Side-chain swaps in an antibody Fv against a Spirochaetota response regulator

The target, a two-component system response regulator from Spirochaetota: MIRGLIVDDAAIMRLRLREILEPRYEIVAEAGDGNEAIEMYDRYKPDFITLDISMPNTNGMEALEILMQRTPPPRIIIVSAVGQQRLVIKALQGGAKDFVIKPFESPRVLKAVERVMSNGTNPG

The starting Fv: VH: QVQLVQSGAEVQKPGASVKVSCKASGYTFTDLLVNWVRQATGQGLEWMGWMYAKNGPTGYAQKFQGRVTLTRNTSISTAYMELTSLRSEDTAVYYCATQIVTKDDVEYSFGYWGQGTLVTVSS VL: DIQLTQSPSSLSASVGDSVTITCRASQGISNDLAWYQQRPGKVPEVLIYAASSLQSGVPSRFSGSGSGTDFTLTISSLQPEDVATYYCQKEDDWPLTFGQGTRLEIK

Co-folded model of the target and the binder:
């Protein structure tokens, strides 16, 4: 029913996110970098995106900027590493709706998607 | 010049919950990263967590994970801290304090503080 | 989580003295450390950020130094209004932990 896109350059991370999310959500595509993420978004029009900004080679912040120019902009959850608090805040300022920090746990990921899909109009 | 005005003192029994409000003025509320800090009588400052007012994401200190919830209502420029399953060691003054998020930066330190809200937990 | 330990826990000094308070982080935090002053009955106020940058409006008798794990707040020419508890805070990443505090009295 609700359709997701997973963006991370590490196949093991994409697999873990898929395992967490697939019991409740349809994962319609995966992407290994920001350029592929934009292509997959435009092709599949997912309801939400998990977007890794923790790896220097993902160009995830550029992808965020580009995706947020779409009408309507997609619902994006940032995936980040420890030590990146300022980058996380900048992504949220730029329109991302929530974030999770690696290593992540299933309940936190599921809560982030649930919150983002409810439009944040009611505190979760 | 952010001003933060907190709700009044609370007295609660063990096992109850408390919700403290923090109304901001003098700045754009959605540019505030609101932190909550508590201080037991005669004790030090203890960071509890943060909430970004623009879109509501939060982070909590491990000690409070599962008992604290930080929320906001942007239409009235107000942040909230709810603490559940209260016990006597939760007796403290609770502060809201801000960092400002600008286009280019996030302030390093807590530049503006509310006046504090005393929460007393006693049987 | 990174712990901050302040020394001393309390001190007493005379007006005009120079005093030094230290803060030690359990792991390196670069220069991401702030110092706060809390006067009796008042809310905390930032004095120093980024280890050594003086907050606007703070008297120049306050100074901060250090990087990595060892940080120092110095108050030169102590004044009566400097009676307070002083806290360091790490600001590198969450959690934004405070030190346990140092209580300064004037005798």

Heavy-chain and light-chain residues are marked HC and LC, and unmarked residues belong to the target. Numbering is sequential along each chain. All structures and changes in binding were computed, and none was measured.

The site comprised a helix running from Q85 to Q93, the loop before it, and a neighbouring strand bearing F99 and I101. Initially, HC L33, HC W50, HC V101 and HC V106 gathered around I89, while HC Y52 and HC P57 lay against L92. LC W94 reached from the helix to the strand. Each mutant was built on and compared with the template, the best design up to that point.

Mutant 1. As a result of HC V106I and LC W94F, predicted affinity fell sharply. HC V106 in CDR-H3 had rested on I89, and LC W94 in CDR-L3 on Q85, V88, F99 and I101. The pair enlarged one hydrophobic side chain and shrank another, but no reliable complex emerged, and neither swap could be blamed alone.

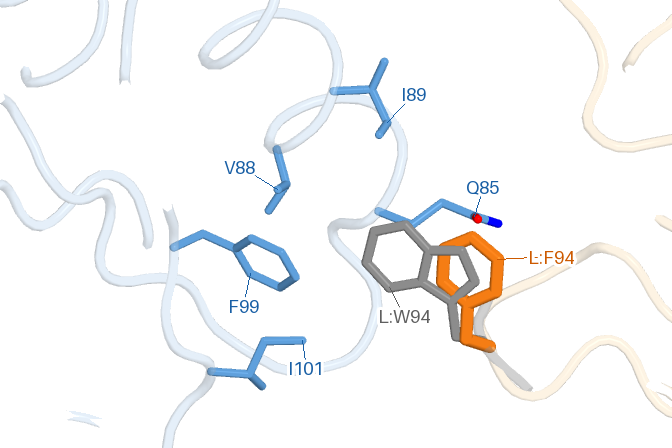
LC W94F, laid onto the earlier pose beside Q85, V88, I89, F99 and I101, with the old side chain gray, the new one orange and the target's residues blue. Each close-up shows one of several predicted models, with close polar atoms joined by dashes; the discussion ignores those that don't recur across predictions.

Mutant 2. With HC L33F, modelled binding became much worse. The CDR-H1 leucine had packed against I89, and the mutant could not be placed with confidence. A rigid ring may have been too bulky for a spot shared with several other side chains.

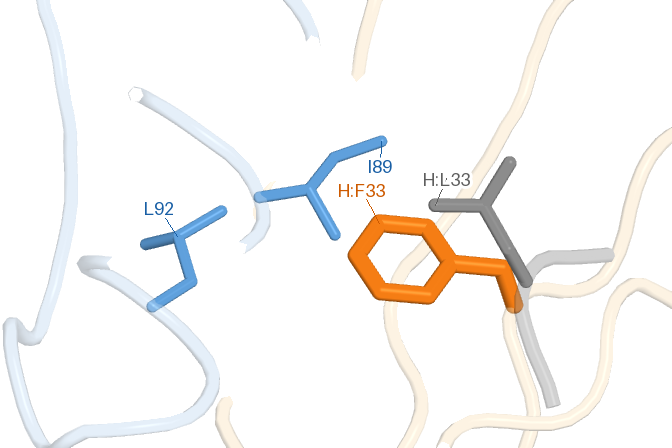
HC L33F with I89 and L92.

Mutant 3. Introducing LC W94I left predicted binding essentially intact. Isoleucine kept the contact with I101 but gave up Q85, V88 and F99. The full spread of tryptophan therefore seemed dispensable, at least with a smaller hydrophobic group in its place. The template stayed unchanged.

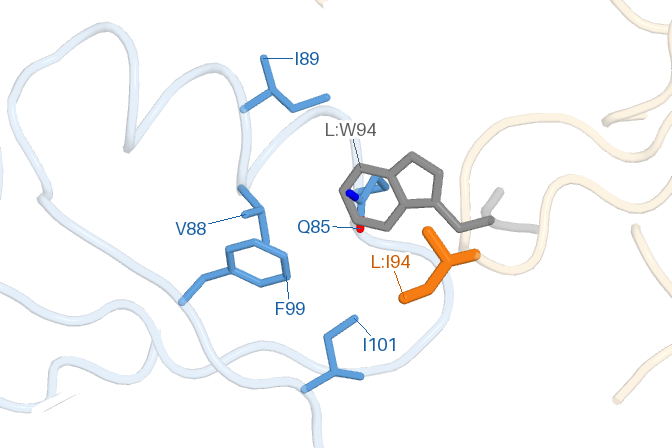
LC W94I with Q85, V88, I89, F99 and I101.

Mutant 4. According to the model, HC N55Y likely diminished binding. This CDR-H2 asparagine had only grazed L92, A96 and R115. Tyrosine lay against G95, A96 and K97 and hydrogen-bonded to K97, and new bonds formed to Q93 and Q85 elsewhere. However, HC W50 lost I89 and LC W94 lost I101. Gains at the rim perhaps failed to repay the loss of central packing.

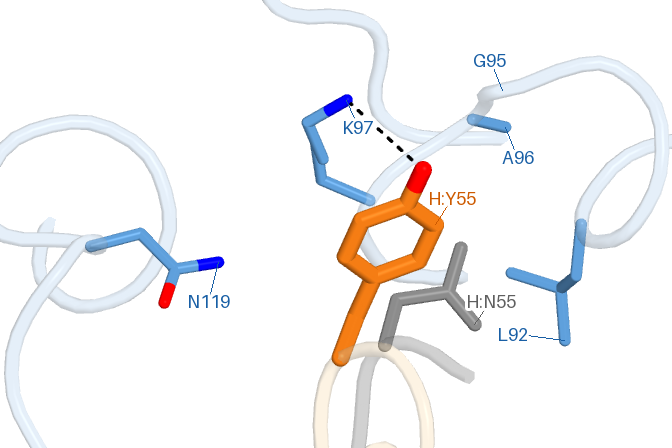
HC N55Y with L92, G95, A96, K97 and N119.

Mutant 5. HC N55W appeared neutral for predicted binding. Tryptophan covered L92, G95 and K97, and its backbone bonded to R115. LC W94 again lost I101, but HC W50 kept I89, which may explain the difference from tyrosine. Bulk alone was apparently no obstacle here, but neither ring was carried forward.

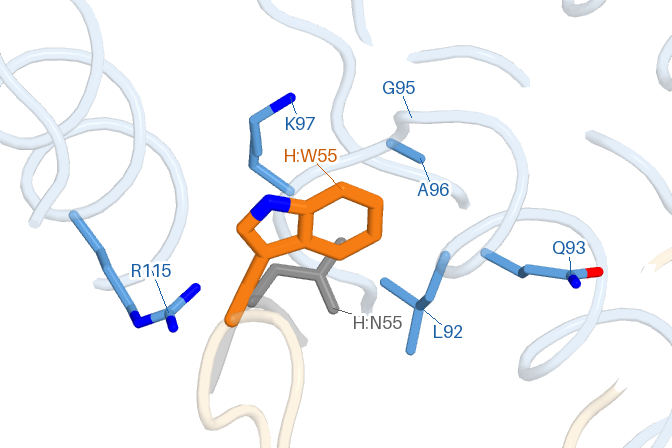
HC N55W with L92, Q93, G95, A96, K97 and R115.

Mutant 6. HC E107R brought a steep decrease in computed affinity. The CDR-H3 glutamate had only brushed R86, yet reversing its charge left no dependable pose. Repulsion between the arginines was a plausible cause, though unconfirmed.

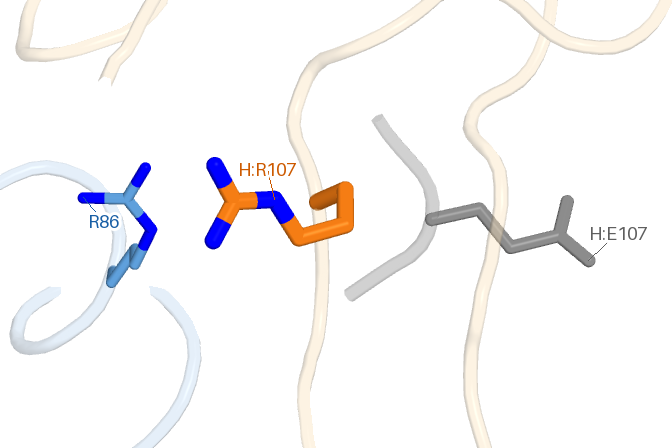
HC E107R with R86.

Mutant 7. When it came to HC W50R and LC E91T, predicted binding was far worse. HC W50 in CDR-H2 had packed on I89 and F99, whereas LC E91 in CDR-L3 had no lasting target contact. No credible complex was obtained. Placing a charge against hydrophobic residues was the likelier fault, but the swaps were not separated.

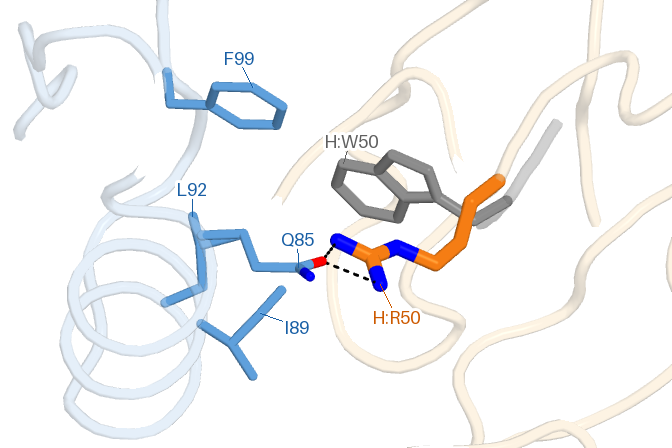
HC W50R with Q85, I89, L92 and F99.

Mutant 8. Introducing HC V101P lowered modelled binding greatly. Valine had packed on I89, but proline made no sustained contact. HC W50 also lost I89, and HC T102 lost its backbone bond to Q93, despite new contacts elsewhere with R115 and Q85. Proline restricts the backbone and may have distorted CDR-H3.

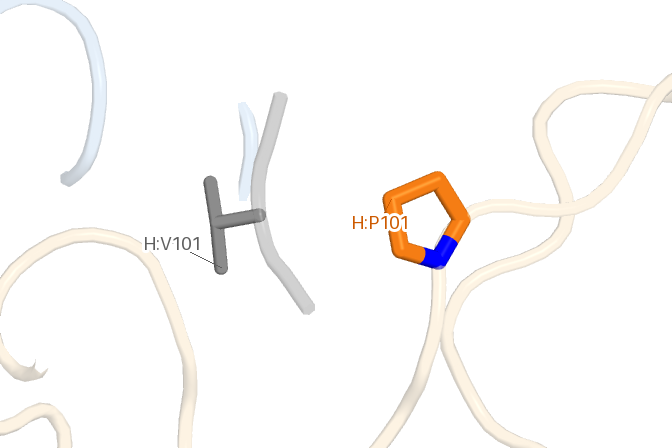
HC V101P, with the old binder laid onto the new pose and no target residue near enough to draw.

Mutant 9. By the model's estimate, HC T58A with LC D93E likely enhanced binding. HC A58 in CDR-H2 skimmed F99, as threonine had. LC D93 in CDR-L3 had packed on G83 and bonded to its backbone, while the longer glutamate merely grazed G83 and Q84. These local contacts did not explain the gain, though a new salt bridge from HC D105 to R86 may have contributed. Both swaps entered the template.

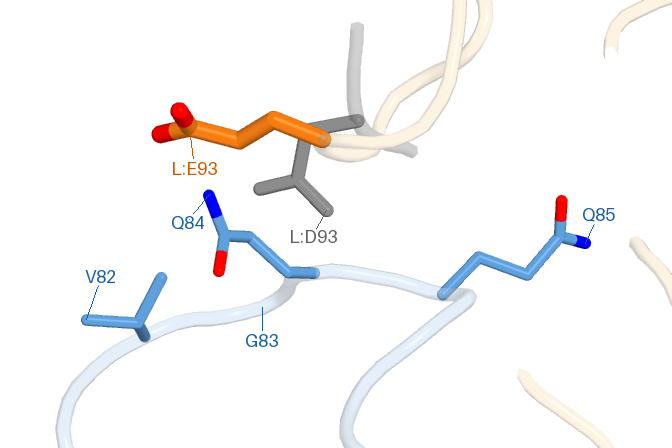
LC D93E with V82, G83, Q84 and Q85.

Mutant 10. HC Y108R with LC E91L seemed to help predicted binding. HC Y108 in CDR-H3 had packed on R86, and arginine now set a like charge nearby, normally a liability. However, LC L91 gained a backbone bond to Q85, LC D32 formed a salt bridge with R86, and HC P57 reached D98. These gains may have outweighed the repulsion and the lost contacts of HC Y52 with I89 and HC Q99 with Q85. Neither swap could be credited alone, and both joined the template.

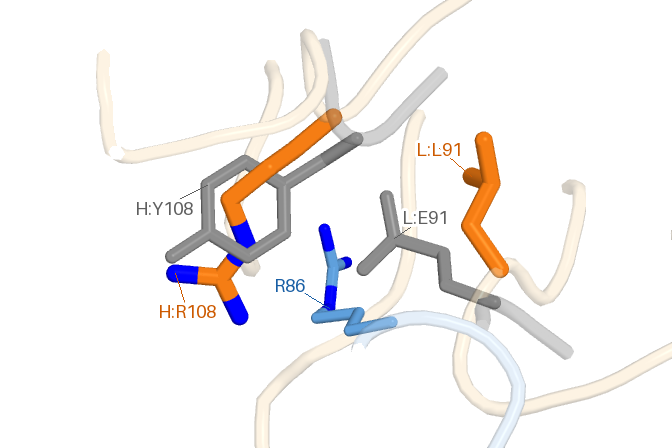
HC Y108R and LC E91L with R86.

Mutant 11. As a result of HC K54S and LC W94G, computed affinity dropped heavily. HC K54 in CDR-H2 had packed on Q93 and bonded to its backbone, while serine made no stable contact. In this template, LC W94 had bonded to Q85 and packed on Q85, V88 and I89. Glycine offered only a backbone bond to G83. The pose shifted, and HC N55 lost its bonds to L92 and A96. Removing the hydrophobic side chain probably hurt, although its share was not isolated.

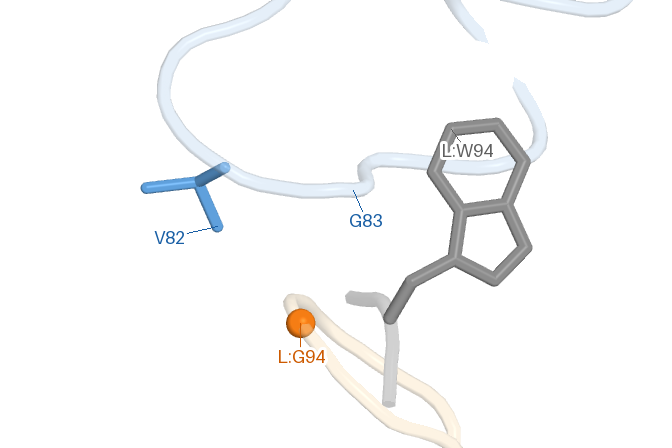
LC W94G with V82 and G83, the old binder laid onto the new pose.

Mutant 12. With HC P57E, predicted binding got much worse. Like the CDR-H2 proline, glutamate packed on L92, D98 and F99. It added a salt bridge to R115 but sat close to the negative D98, and HC N55 lost its bonds to the L92 and A96 backbones. Repulsion and a looser loop may have cost more than the bridge returned.

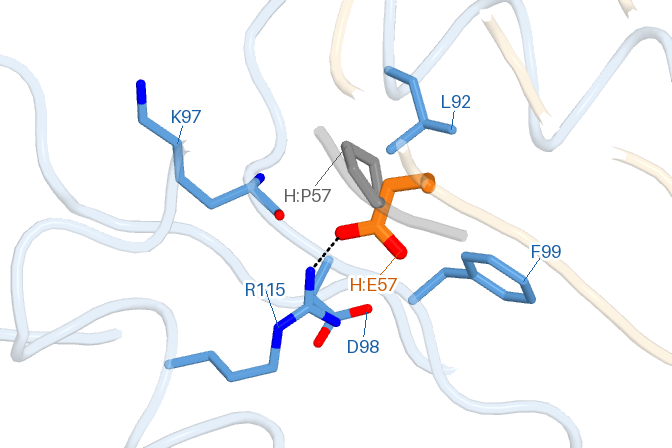
HC P57E with L92, K97, D98, F99 and R115.

Mutant 13. Introducing HC Y52F and HC A58Q, both in CDR-H2, lowered expected binding. Phenylalanine kept the tyrosine's packing on L92 and Q93, while glutamine lost alanine's slight touch on F99. Elsewhere, some packing was gained, but HC T102 lost its bond to Q93, and LC D92 and LC W94 lost bonds to Q85. Those losses may explain the decline, which could not be assigned to either swap.

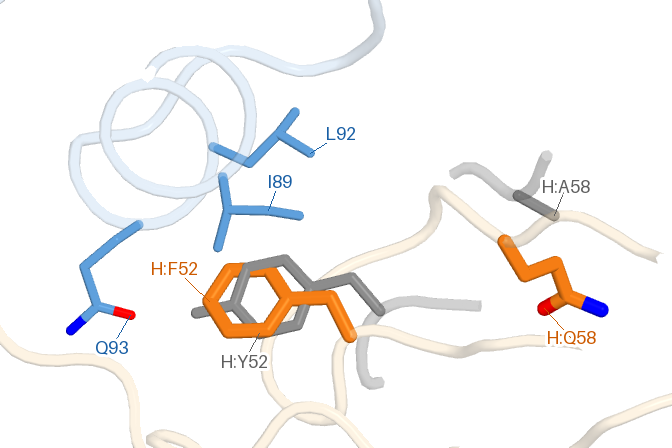
HC Y52F and HC A58Q with I89, L92 and Q93.

Mutant 14. The model indicated that LC W94F likely enhanced binding. Tryptophan had faced Q85, V88 and I89, whereas phenylalanine packed on G83, F99 and I101 and made a backbone-to-backbone bond with V82. The pose shifted, bringing HC W50 onto Q85 and V88 and HC Y52 onto I89, while HC K54 lost its bond to Q93. Mutant 11 had gained the same heavy-chain packing, suggesting that the ring against the strand mattered. The swap was kept. Its poor showing in mutant 1 may have reflected HC V106I or the earlier template.

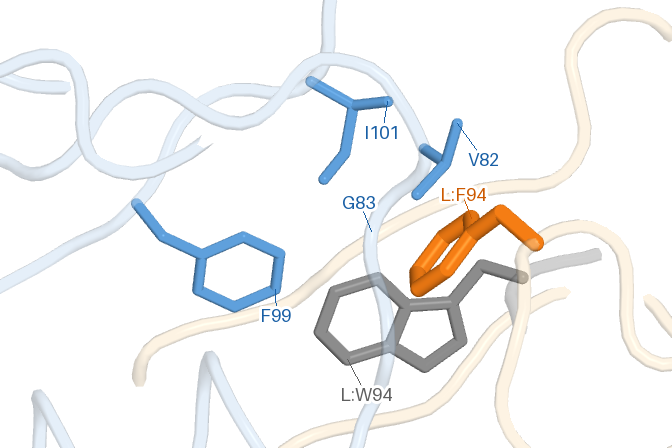
LC W94F with V82, G83, F99 and I101, the old binder laid onto the new pose.

Mutant 14 was the best design overall, carrying HC T58A, HC Y108R, LC E91L, LC D93E and LC W94F. Its interface was modelled with confidence, and its predicted binding was far better than that of the starting Fv.

The final Fv: VH: QVQLVQSGAEVQKPGASVKVSCKASGYTFTDLLVNWVRQATGQGLEWMGWMYAKNGPAGYAQKFQGRVTLTRNTSISTAYMELTSLRSEDTAVYYCATQIVTKDDVERSFGYWGQGTLVTVSS VL: DIQLTQSPSSLSASVGDSVTITCRASQGISNDLAWYQQRPGKVPEVLIYAASSLQSGVPSRFSGSGSGTDFTLTISSLQPEDVATYYCQKLDEFPLTFGQGTRLEIK

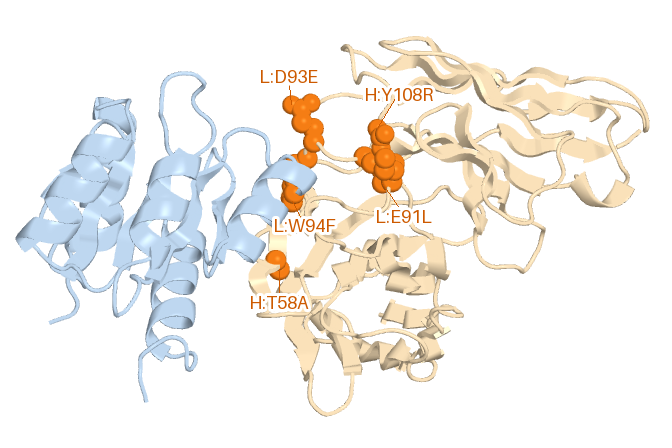
The whole final complex, with the target pale blue, the binder pale orange and the side chains that differ from the start as orange spheres.

The predictions favored a hydrophobic centre over I89, L92, F99 and I101. In the final design, aliphatic HC L33 and HC V106 and aromatic HC W50 and HC Y52 surrounded I89, HC P57 covered L92 and F99, and LC F94 met F99 and I101. Polar groups completed the interface: acidic LC D32 and LC D92 paired with R86, HC Q99 and LC D92 bonded to Q85, and the CDR-H3 backbone bonded to Q93.

The predictions argued against a bulky ring at HC 33, proline at HC 101, an acid at HC 57 and arginine at HC 107, although arginine was accommodated at HC 108 alongside LC L91. Arginine at HC 50 and glycine at LC 94 were also suspect, on the weaker evidence of paired swaps. Aromatic rings at HC 55 added contacts without improving predicted binding.